Engineer: Which part of the target does the binder cover?

Analyst: A patch where strands meet loops, mixing greasy side chains, charged ones and exposed loop backbone. The target is HisH, the bacterial imidazole glycerol phosphate synthase subunit that releases ammonia from glutamine for histidine synthesis. The structures and every binding effect discussed here come from a prediction model, not from laboratory tests.

Engineer: These are the two chains, the binder being a nanobody numbered straight along its sequence rather than by an antibody scheme.
Target: MNRLTVGLVDYGVGNLTSVTHALHDAGFRVRLAGDSTVLDACDVLLLPGVGAFPSAMKKLRDTGLDVYLRNAAKTNRPLLGICLGMQLLAEESFEMGHSKGLGILAGKVIPLRDTPWHIGWNSLKCTMSDSALHSSHGEFFYFNHSFALDGASEHVSAVTHVPGPVTAAVRHGRIAGLQFHPEKSQRAGTSLLRTLIQDIAHA
Starting binder: EVQLVESGGGQVETGGSLRLSCQASGSTFLVRLYAWFRQRPGKEREFVATIYTLTGATTYGSSVKGRFTISRDNAKSTVYLQMNSLKPEDTAVYYCYAVGFGWSSWGQGTQVTVSS

Modelled complex:
Amino acid sequence: MNRLTVGLVDYGVGNLTSVTHALHDAGFRVRLAGDSTVLDACDVLLLPGVGAFPSAMKKLRDTGLDVYLRNAAKTNRPLLGICLGMQLLAEESFEMGHSKGLGILAGKVIPLRDTPWHIGWNSLKCTMSDSALHSSHGEFFYFNHSFALDGASEHVSAVTHVPGPVTAAVRHGRIAGLQFHPEKSQRAGTSLLRTLIQDIAHA
Amino acid sequence: EVQLVESGGGQVETGGSLRLSCQASGSTFLVRLYAWFRQRPGKEREFVATIYTLTGATTYGSSVKGRFTISRDNAKSTVYLQMNSLKPEDTAVYYCYAVGFGWSSWGQGTQVTVSS
Repeated sequence: MNRLTVGLVDYGVGNLTSVTHALHDAGFRVRLAGDSTVLDACDVLLLPGVGAFPSAMKKLRDTGLDVYLRNAAKTNRPLLGICLGMQLLAEESFEMGHSKGLGILAGKVIPLRDTPWHIGWNSLKCTMSDSALHSSHGEFFYFNHSFALDGASEHVSAVTHVPGPVTAAVRHGRIAGLQFHPEKSQRAGTSLLRTLIQDIAHA
Repeated sequence: EVQLVESGGGQVETGGSLRLSCQASGSTFLVRLYAWFRQRPGKEREFVATIYTLTGATTYGSSVKGRFTISRDNAKSTVYLQMNSLKPEDTAVYYCYAVGFGWSSWGQGTQVTVSS
């Protein structure tokens, strides 16, 4: 069986070495590209994210990858967003004011409830009964964020607690998102990436 | 969950000032942010200002930064928008907006008209 190729979407973010290594460790080929011809040849698209929501959206618009990703979602391409990349899938964000997101998933990005930031290891509680995340229930993952996705409703596949519930993962068909950093979550992160990417590719 | 009622709109000349108020009622301790949006004639609603309830930090749309100030009086459960150096292009219906987990709420809007 041929190994899946993950298209790691490059819209001008910095060093993605940790993400690339985690994907290799999970058993995937990786293409880091901002070019639609290269990304069209990949089996699964991965949208990374670092920094602030407004600047990331500007970089996506300036490179035309905002249109590309919306079209990929419309044509049912498997798509995974991680950390800021998951948040970019939302309709809008209130980070540093207000910005429209990609609008691929329902919901809005708003501040955390009881703390200005959530940094460190925290456990995952899976909320979907038939989930690719099943084996990750109760495992610990690395979080580093100040805003969270709210209003994804039926698409929430996992939560964490800070101390109230915070969306940790979403799933809608072939589209998935993770608030945590699986590339920084050691063996639990590698196992999750392997299982989830295989699942969305073959959904 | 939170009800919002705006007031303070009206007519003012170019260069003038107005202060909008937004009275919040209900479970206001659940509010994560308050914002002002506006809808100019023939345009989509646009962001004006946000205040974050946990930190008190504020942010502004580029067209109003330096002229408008959002603030909050926790004791009165009231959010304000102080609008200075008003221009004709500030003419719009101004909406108060509140967001919490699982919900959001809009006010009904208040008209601001800036005459030449």

Analyst: That binder is the first working design. In its model, framework Glu44 forms a salt bridge with the target's Lys100, while framework Phe37 and Phe47 lie against the target's Gly97 and His98 region. The three CDR loops supply the rest.

Engineer: The first candidate pairs L54Y in CDR2 with S104E in CDR3. What do the old residues do?

Analyst: Leu54 rests on the target's Thr115 and Pro116, and Ser104 only grazes its Lys108. The candidate is a far poorer predicted binder, so the working design stays. The model finds no reliable placement, leaving no new contacts to read. A glutamate near a lysine looks favorable on charge, so the contacts don't explain the loss.

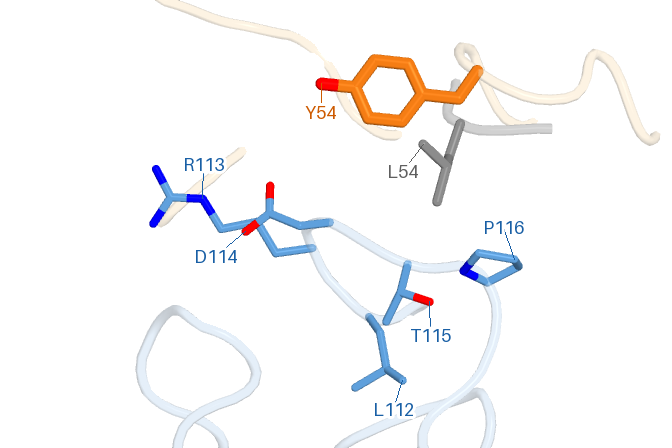
With the old side chain gray, the new one orange and the target's residues blue, L54Y is laid onto the earlier pose near Leu112, Arg113, Asp114, Thr115 and Pro116. Only one of the repeated predictions is pictured each time, with dashes for its possible hydrogen bonds; the text goes by what most predictions agree on, which may be fewer bonds.

Engineer: What if L54Y comes with V99A in CDR3 instead?

Analyst: Val99 packs against the target's Ile110. This pair is also predicted to bind far worse, and it is dropped. Here the pose can be read: Tyr54 keeps Thr115 and Pro116 and adds Asp114, and the binder's Arg32 gains a hydrogen bond to the backbone of the target's Leu112. Ala99, however, merely grazes Lys108. The smaller side chain probably gives up useful greasy contact, though the pair isn't separated.

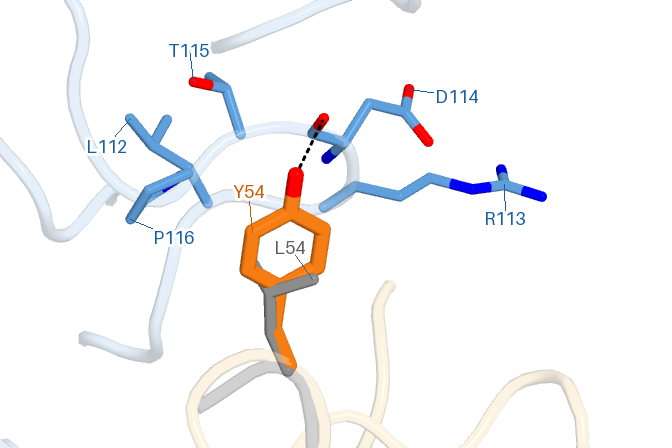
L54Y is shown near the target's Leu112, Arg113, Asp114, Thr115 and Pro116.

Engineer: Next is a double replacement with acids: L33E in CDR1 and Y52E in CDR2.

Analyst: Leu33 sits on the target's Phe94 and Ile110. Tyr52 packs on Pro111 and Phe147 and hydrogen-bonds to the backbone of Phe94, Met96 and Gly97. Together the glutamates bring a large predicted loss, and the working design is unchanged. No dependable pose emerges. Placing negative charge against greasy target residues is the likely problem.

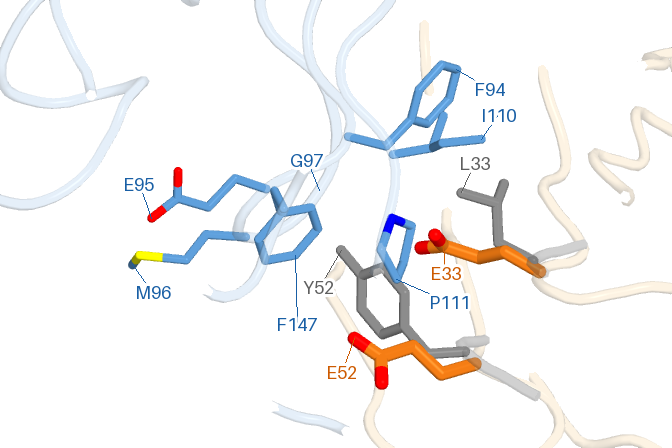
Y52E and L33E are laid onto the earlier pose near the target's Phe94, Glu95, Met96, Gly97, Ile110, Pro111 and Phe147.

Engineer: Then a greasy swap at Leu33, L33F, alongside T59I in CDR2?

Analyst: Leu33 has the Phe94 and Ile110 contacts just described; Thr59 touches the target's Met96 and hydrogen-bonds to Gly97's backbone. The candidate is predicted to bind far worse and isn't kept. Its placement is too uncertain to interpret. Isoleucine cannot make threonine's hydrogen bond, and phenylalanine is bulkier than leucine; either could contribute.

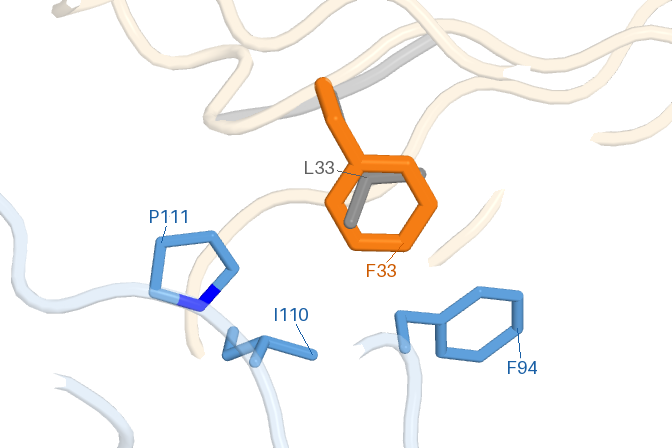
L33F is shown near the target's Phe94, Ile110 and Pro111.

Engineer: Now a single replacement, Y52W. Does a larger aromatic suit that spot?

Analyst: Tyr52 is the residue that combines packing on Pro111 and Phe147 with hydrogen bonds to the target's loop backbone. With tryptophan, the result is a far poorer predicted binder, and tyrosine remains. The model no longer commits to a pose. Tryptophan keeps the aromatic character but lacks tyrosine's hydroxyl and is larger, which may be enough to upset the fit.

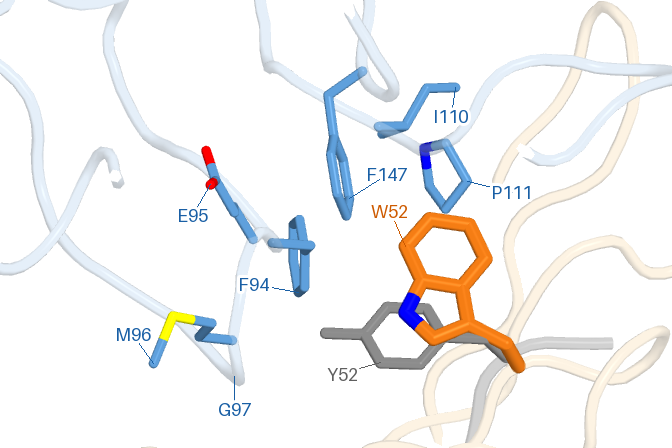
Y52W is laid onto the earlier pose near the target's Phe94, Glu95, Met96, Gly97, Ile110, Pro111 and Phe147.

Engineer: T53V in CDR2 with S104D in CDR3?

Analyst: Thr53 has no steady contact with the target, and Ser104 just grazes Lys108. A large predicted loss follows, so neither replacement is carried forward. No trustworthy contacts can be listed, and the old ones offer no explanation.

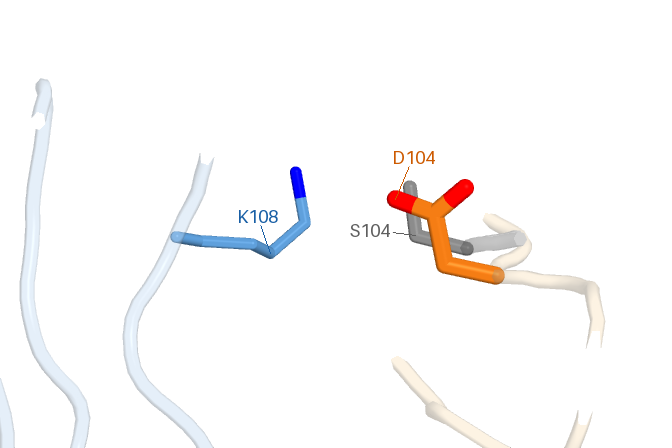
S104D is laid onto the earlier pose near the target's Lys108.

Engineer: L33F returns, this time with Y97F in CDR3.

Analyst: Leu33 still covers Phe94 and Ile110, and Tyr97 also packs on the target's Phe94. This candidate is predicted to bind far worse; the working design holds. Again the pose is unreliable. Both new side chains are greasy and aromatic, so greasiness alone evidently isn't sufficient here, but the pair hides which change matters.

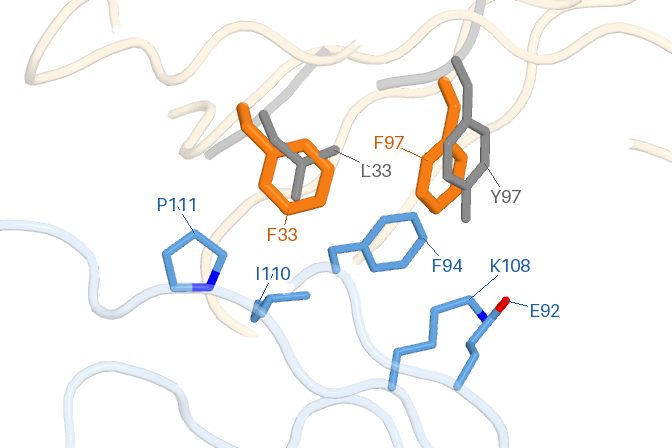
L33F and Y97F are shown near the target's Glu92, Phe94, Lys108, Ile110 and Pro111.

Engineer: And T55M in CDR2 with Y97W?

Analyst: Thr55 only brushes the target's Pro116, while Tyr97 has its Phe94 contact. The pair makes a far poorer predicted binder and is set aside. There is no settled pose to examine. Tryptophan's extra bulk at position 97 is a possible cause, but T55M is not ruled out.

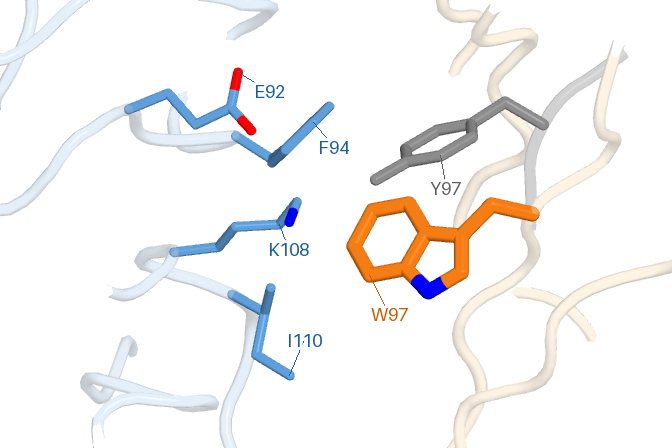
Y97W is shown near the target's Glu92, Phe94, Lys108 and Ile110.

Engineer: F101W in CDR3, on its own?

Analyst: Phe101 packs on the target's Ile110, Arg113 and Asp150. The replacement is a better predicted binder, and Trp101 enters the working design. It keeps all three contacts and adds Ala148 and Leu149. The larger aromatic surface is the likely reason.

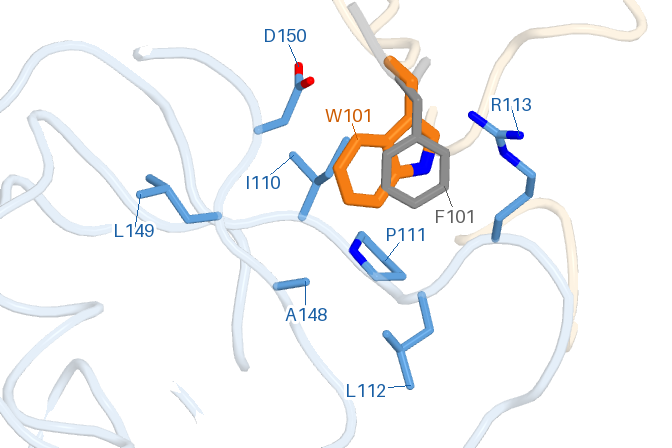
F101W is shown near the target's Ile110, Pro111, Leu112, Arg113, Ala148, Leu149 and Asp150.

Engineer: What about W101F, a step back, combined with S104D?

Analyst: Trp101 has the wider set of contacts just gained, and Ser104 still only grazes Lys108. The candidate is predicted to bind far worse, so Trp101 and Ser104 stay. It has no reliable pose. This sequence is exactly the starting design plus S104D, and the starting design did have a clear pose, so the aspartate is the likely culprit. Why it hurts is unclear, since its charge is opposite to the nearby lysine's.

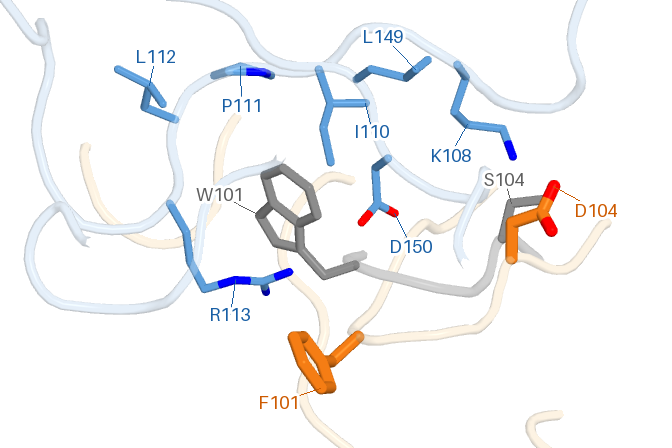
W101F and S104D are shown near the target's Lys108, Ile110, Pro111, Leu112, Arg113, Leu149 and Asp150.

Engineer: G102S with S104D?

Analyst: Gly102, in CDR3, uses its own backbone to hydrogen-bond with the target's Asp150; Ser104 is as before. The pair brings another large predicted loss and is rejected. No firm contacts remain to compare. S104D may account for much of this, so the serine at 102 can't be judged alone.

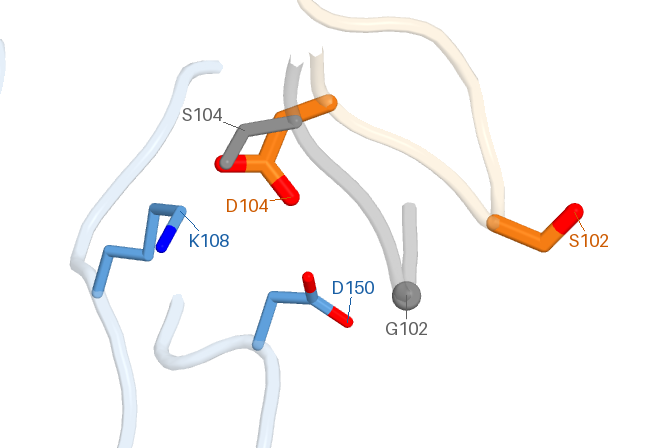
G102S and S104D are laid onto the earlier pose near the target's Lys108 and Asp150.

Engineer: Then G102K alone should be more telling.

Analyst: It removes the same glycine, with its backbone hydrogen bond to Asp150. Lysine here is a far poorer predicted binder, and Gly102 is retained. The model gives no confident placement. Opposite charge to Asp150 doesn't rescue it; a long side chain where glycine has none probably disturbs the fit.

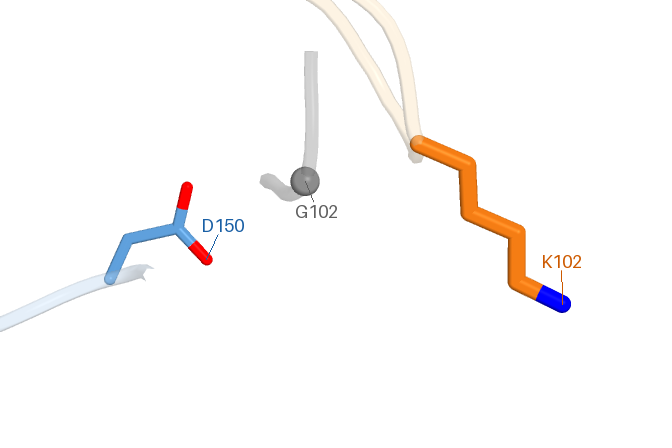
G102K is laid onto the earlier pose near the target's Asp150.

Engineer: G102T with S104A?

Analyst: The old residues are again Gly102, bonded to Asp150, and Ser104, beside Lys108. The candidate is predicted to bind far worse, and the working design stands. Its pose is unresolved. Added bulk at 102 is a plausible cause, but S104A is changed at the same time.

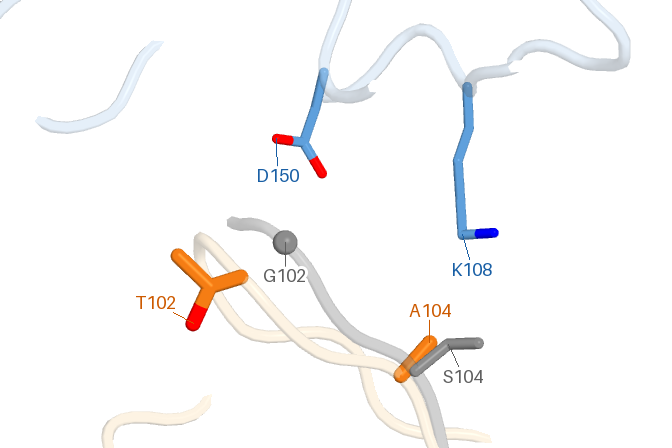
G102T and S104A are laid onto the earlier pose near the target's Lys108 and Asp150.

Engineer: Y97I, by itself?

Analyst: Tyr97 packs on the target's Phe94. Isoleucine gives a far poorer predicted binder, so tyrosine stays. No dependable contacts replace the old one. Isoleucine loses both the aromatic ring and the hydroxyl, and either loss could matter.

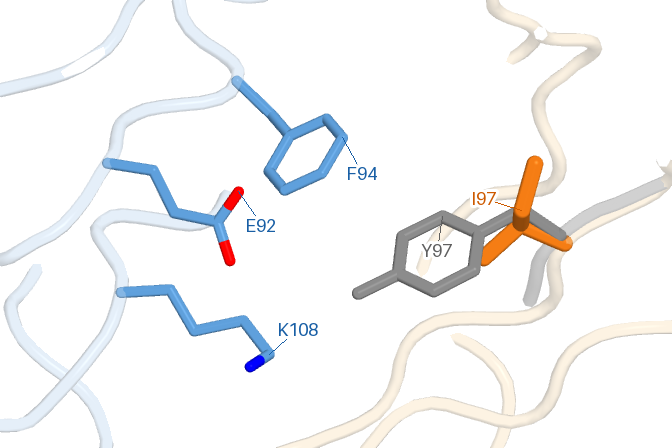
Y97I is laid onto the earlier pose near the target's Glu92, Phe94 and Lys108.

Engineer: Now F29S in CDR1 with T59P in CDR2.

Analyst: Phe29 has no steady target contact. Thr59 touches Met96 and hydrogen-bonds to Gly97's backbone. Together they are predicted to bind better, and both join the working design. Pro59 packs on Met96 and Gly97, the binder's Thr50 now hydrogen-bonds to Gly97's backbone, and Tyr52 adds packing on Phe94. Arg32 also no longer crowds the target's Arg113 with like charge. Thr50 may make up for the lost threonine bond, but the credit is shared.

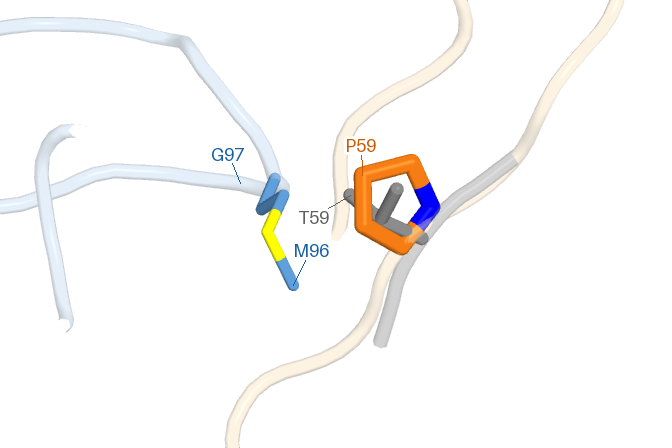
T59P is shown near the target's Met96 and Gly97.

Engineer: G100R in CDR3?

Analyst: Gly100 only skims the target's Ile110 and Asp150. The replacement is predicted to bind about equally well, so it isn't adopted. Arg100 skims the same two residues, while Leu54 loses its packing on Pro116. The long charged side chain apparently finds no firm partner.

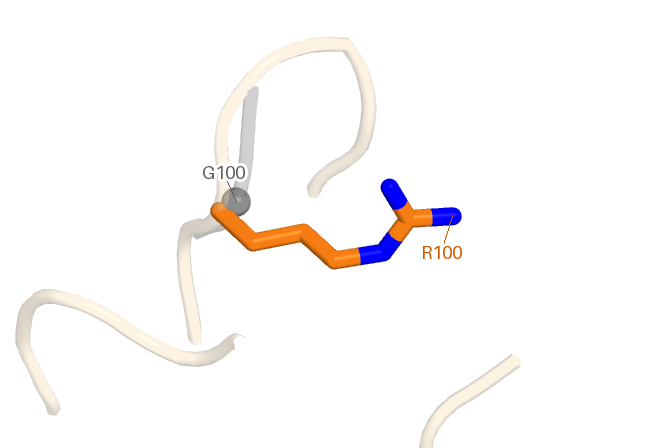
G100R is shown, with no target residue close enough to be drawn.

Engineer: P59T, undoing one earlier change, together with G100L?

Analyst: Pro59 covers Met96 and Gly97, and Gly100 makes only its marginal contacts. This is a poorer predicted binder, though not drastically so, and Pro59 and Gly100 remain. Thr59 recovers its hydrogen bond to Gly97's backbone, but Thr50 loses its own and Tyr52 loses Phe94. Leu100 touches no more than glycine did. That leans toward proline at 59 without proving it.

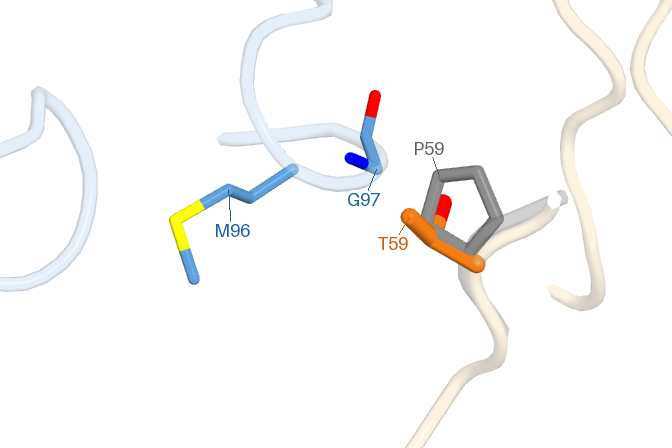
P59T is shown near the target's Met96 and Gly97.

Engineer: R32Q in CDR1 with W101Y in CDR3?

Analyst: Arg32 packs on the target's Arg113 and hydrogen-bonds to its backbone. Trp101 spans Ile110, Arg113, Ala148, Leu149 and Asp150. The pair is a better predicted binder and becomes the working design. Gln32 still packs on Arg113, without a positive charge. Tyr101 gives up Ala148 and Leu149 but hydrogen-bonds to Pro111's backbone; Tyr52 loses its packing on Phe94. Removing like charge and adding a polar contact are both plausible causes, and they aren't separated.

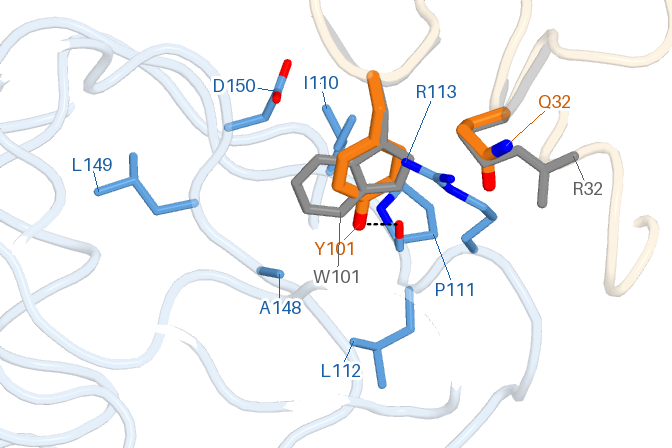
W101Y and R32Q are shown near the target's Ile110, Pro111, Leu112, Arg113, Ala148, Leu149 and Asp150.

Engineer: So which design finishes best?

Analyst: This last one, carrying F29S, R32Q, T59P and F101Y relative to the start. It is a far better predicted binder than the starting design, with a confident modelled interface.
Final binder: EVQLVESGGGQVETGGSLRLSCQASGSTSLVQLYAWFRQRPGKEREFVATIYTLTGATPYGSSVKGRFTISRDNAKSTVYLQMNSLKPEDTAVYYCYAVGYGWSSWGQGTQVTVSS

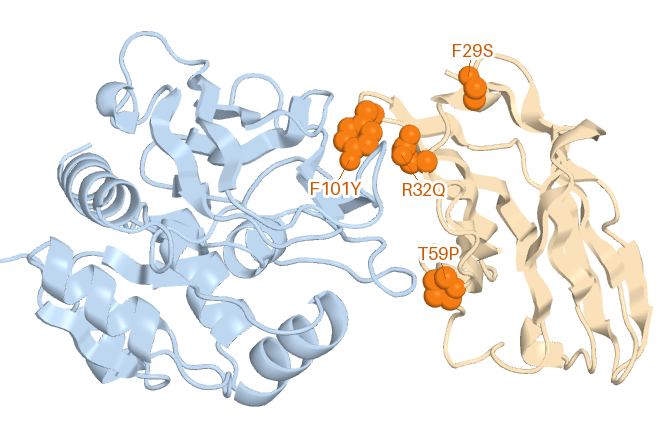
The whole final complex is shown with the target pale blue, the binder pale orange and the side chains that differ from the start as orange spheres.

Engineer: What does this target want from a binder?

Analyst: The predictions favor tyrosine at 52, packing on Pro111 and Phe147 while bonding to the 94–97 loop backbone; tryptophan alone fails there. They also favor tyrosine at 97 against Phe94: isoleucine fails alone, and phenylalanine and tryptophan fail in pairs. Position 101 wants a large aromatic over Ile110 and Arg113. Tryptophan beats phenylalanine there, and tyrosine does well alongside Gln32.

Gly102 is best left bare beside Asp150, as lysine shows most cleanly. Leu33 and Val99 appear to suit the greasy Ile110 area, though their replacements were only tried in pairs. Neutral Gln32 near Arg113 and Pro59 against Met96 and Gly97 look favorable, with the same caution. Framework Glu44, facing Lys100, is untested but worth keeping.

What to avoid is acid against the greasy center, side chains on Gly102, and aspartate at 104, even though Lys108 is close by. Position 100 offers little: arginine there changes almost nothing.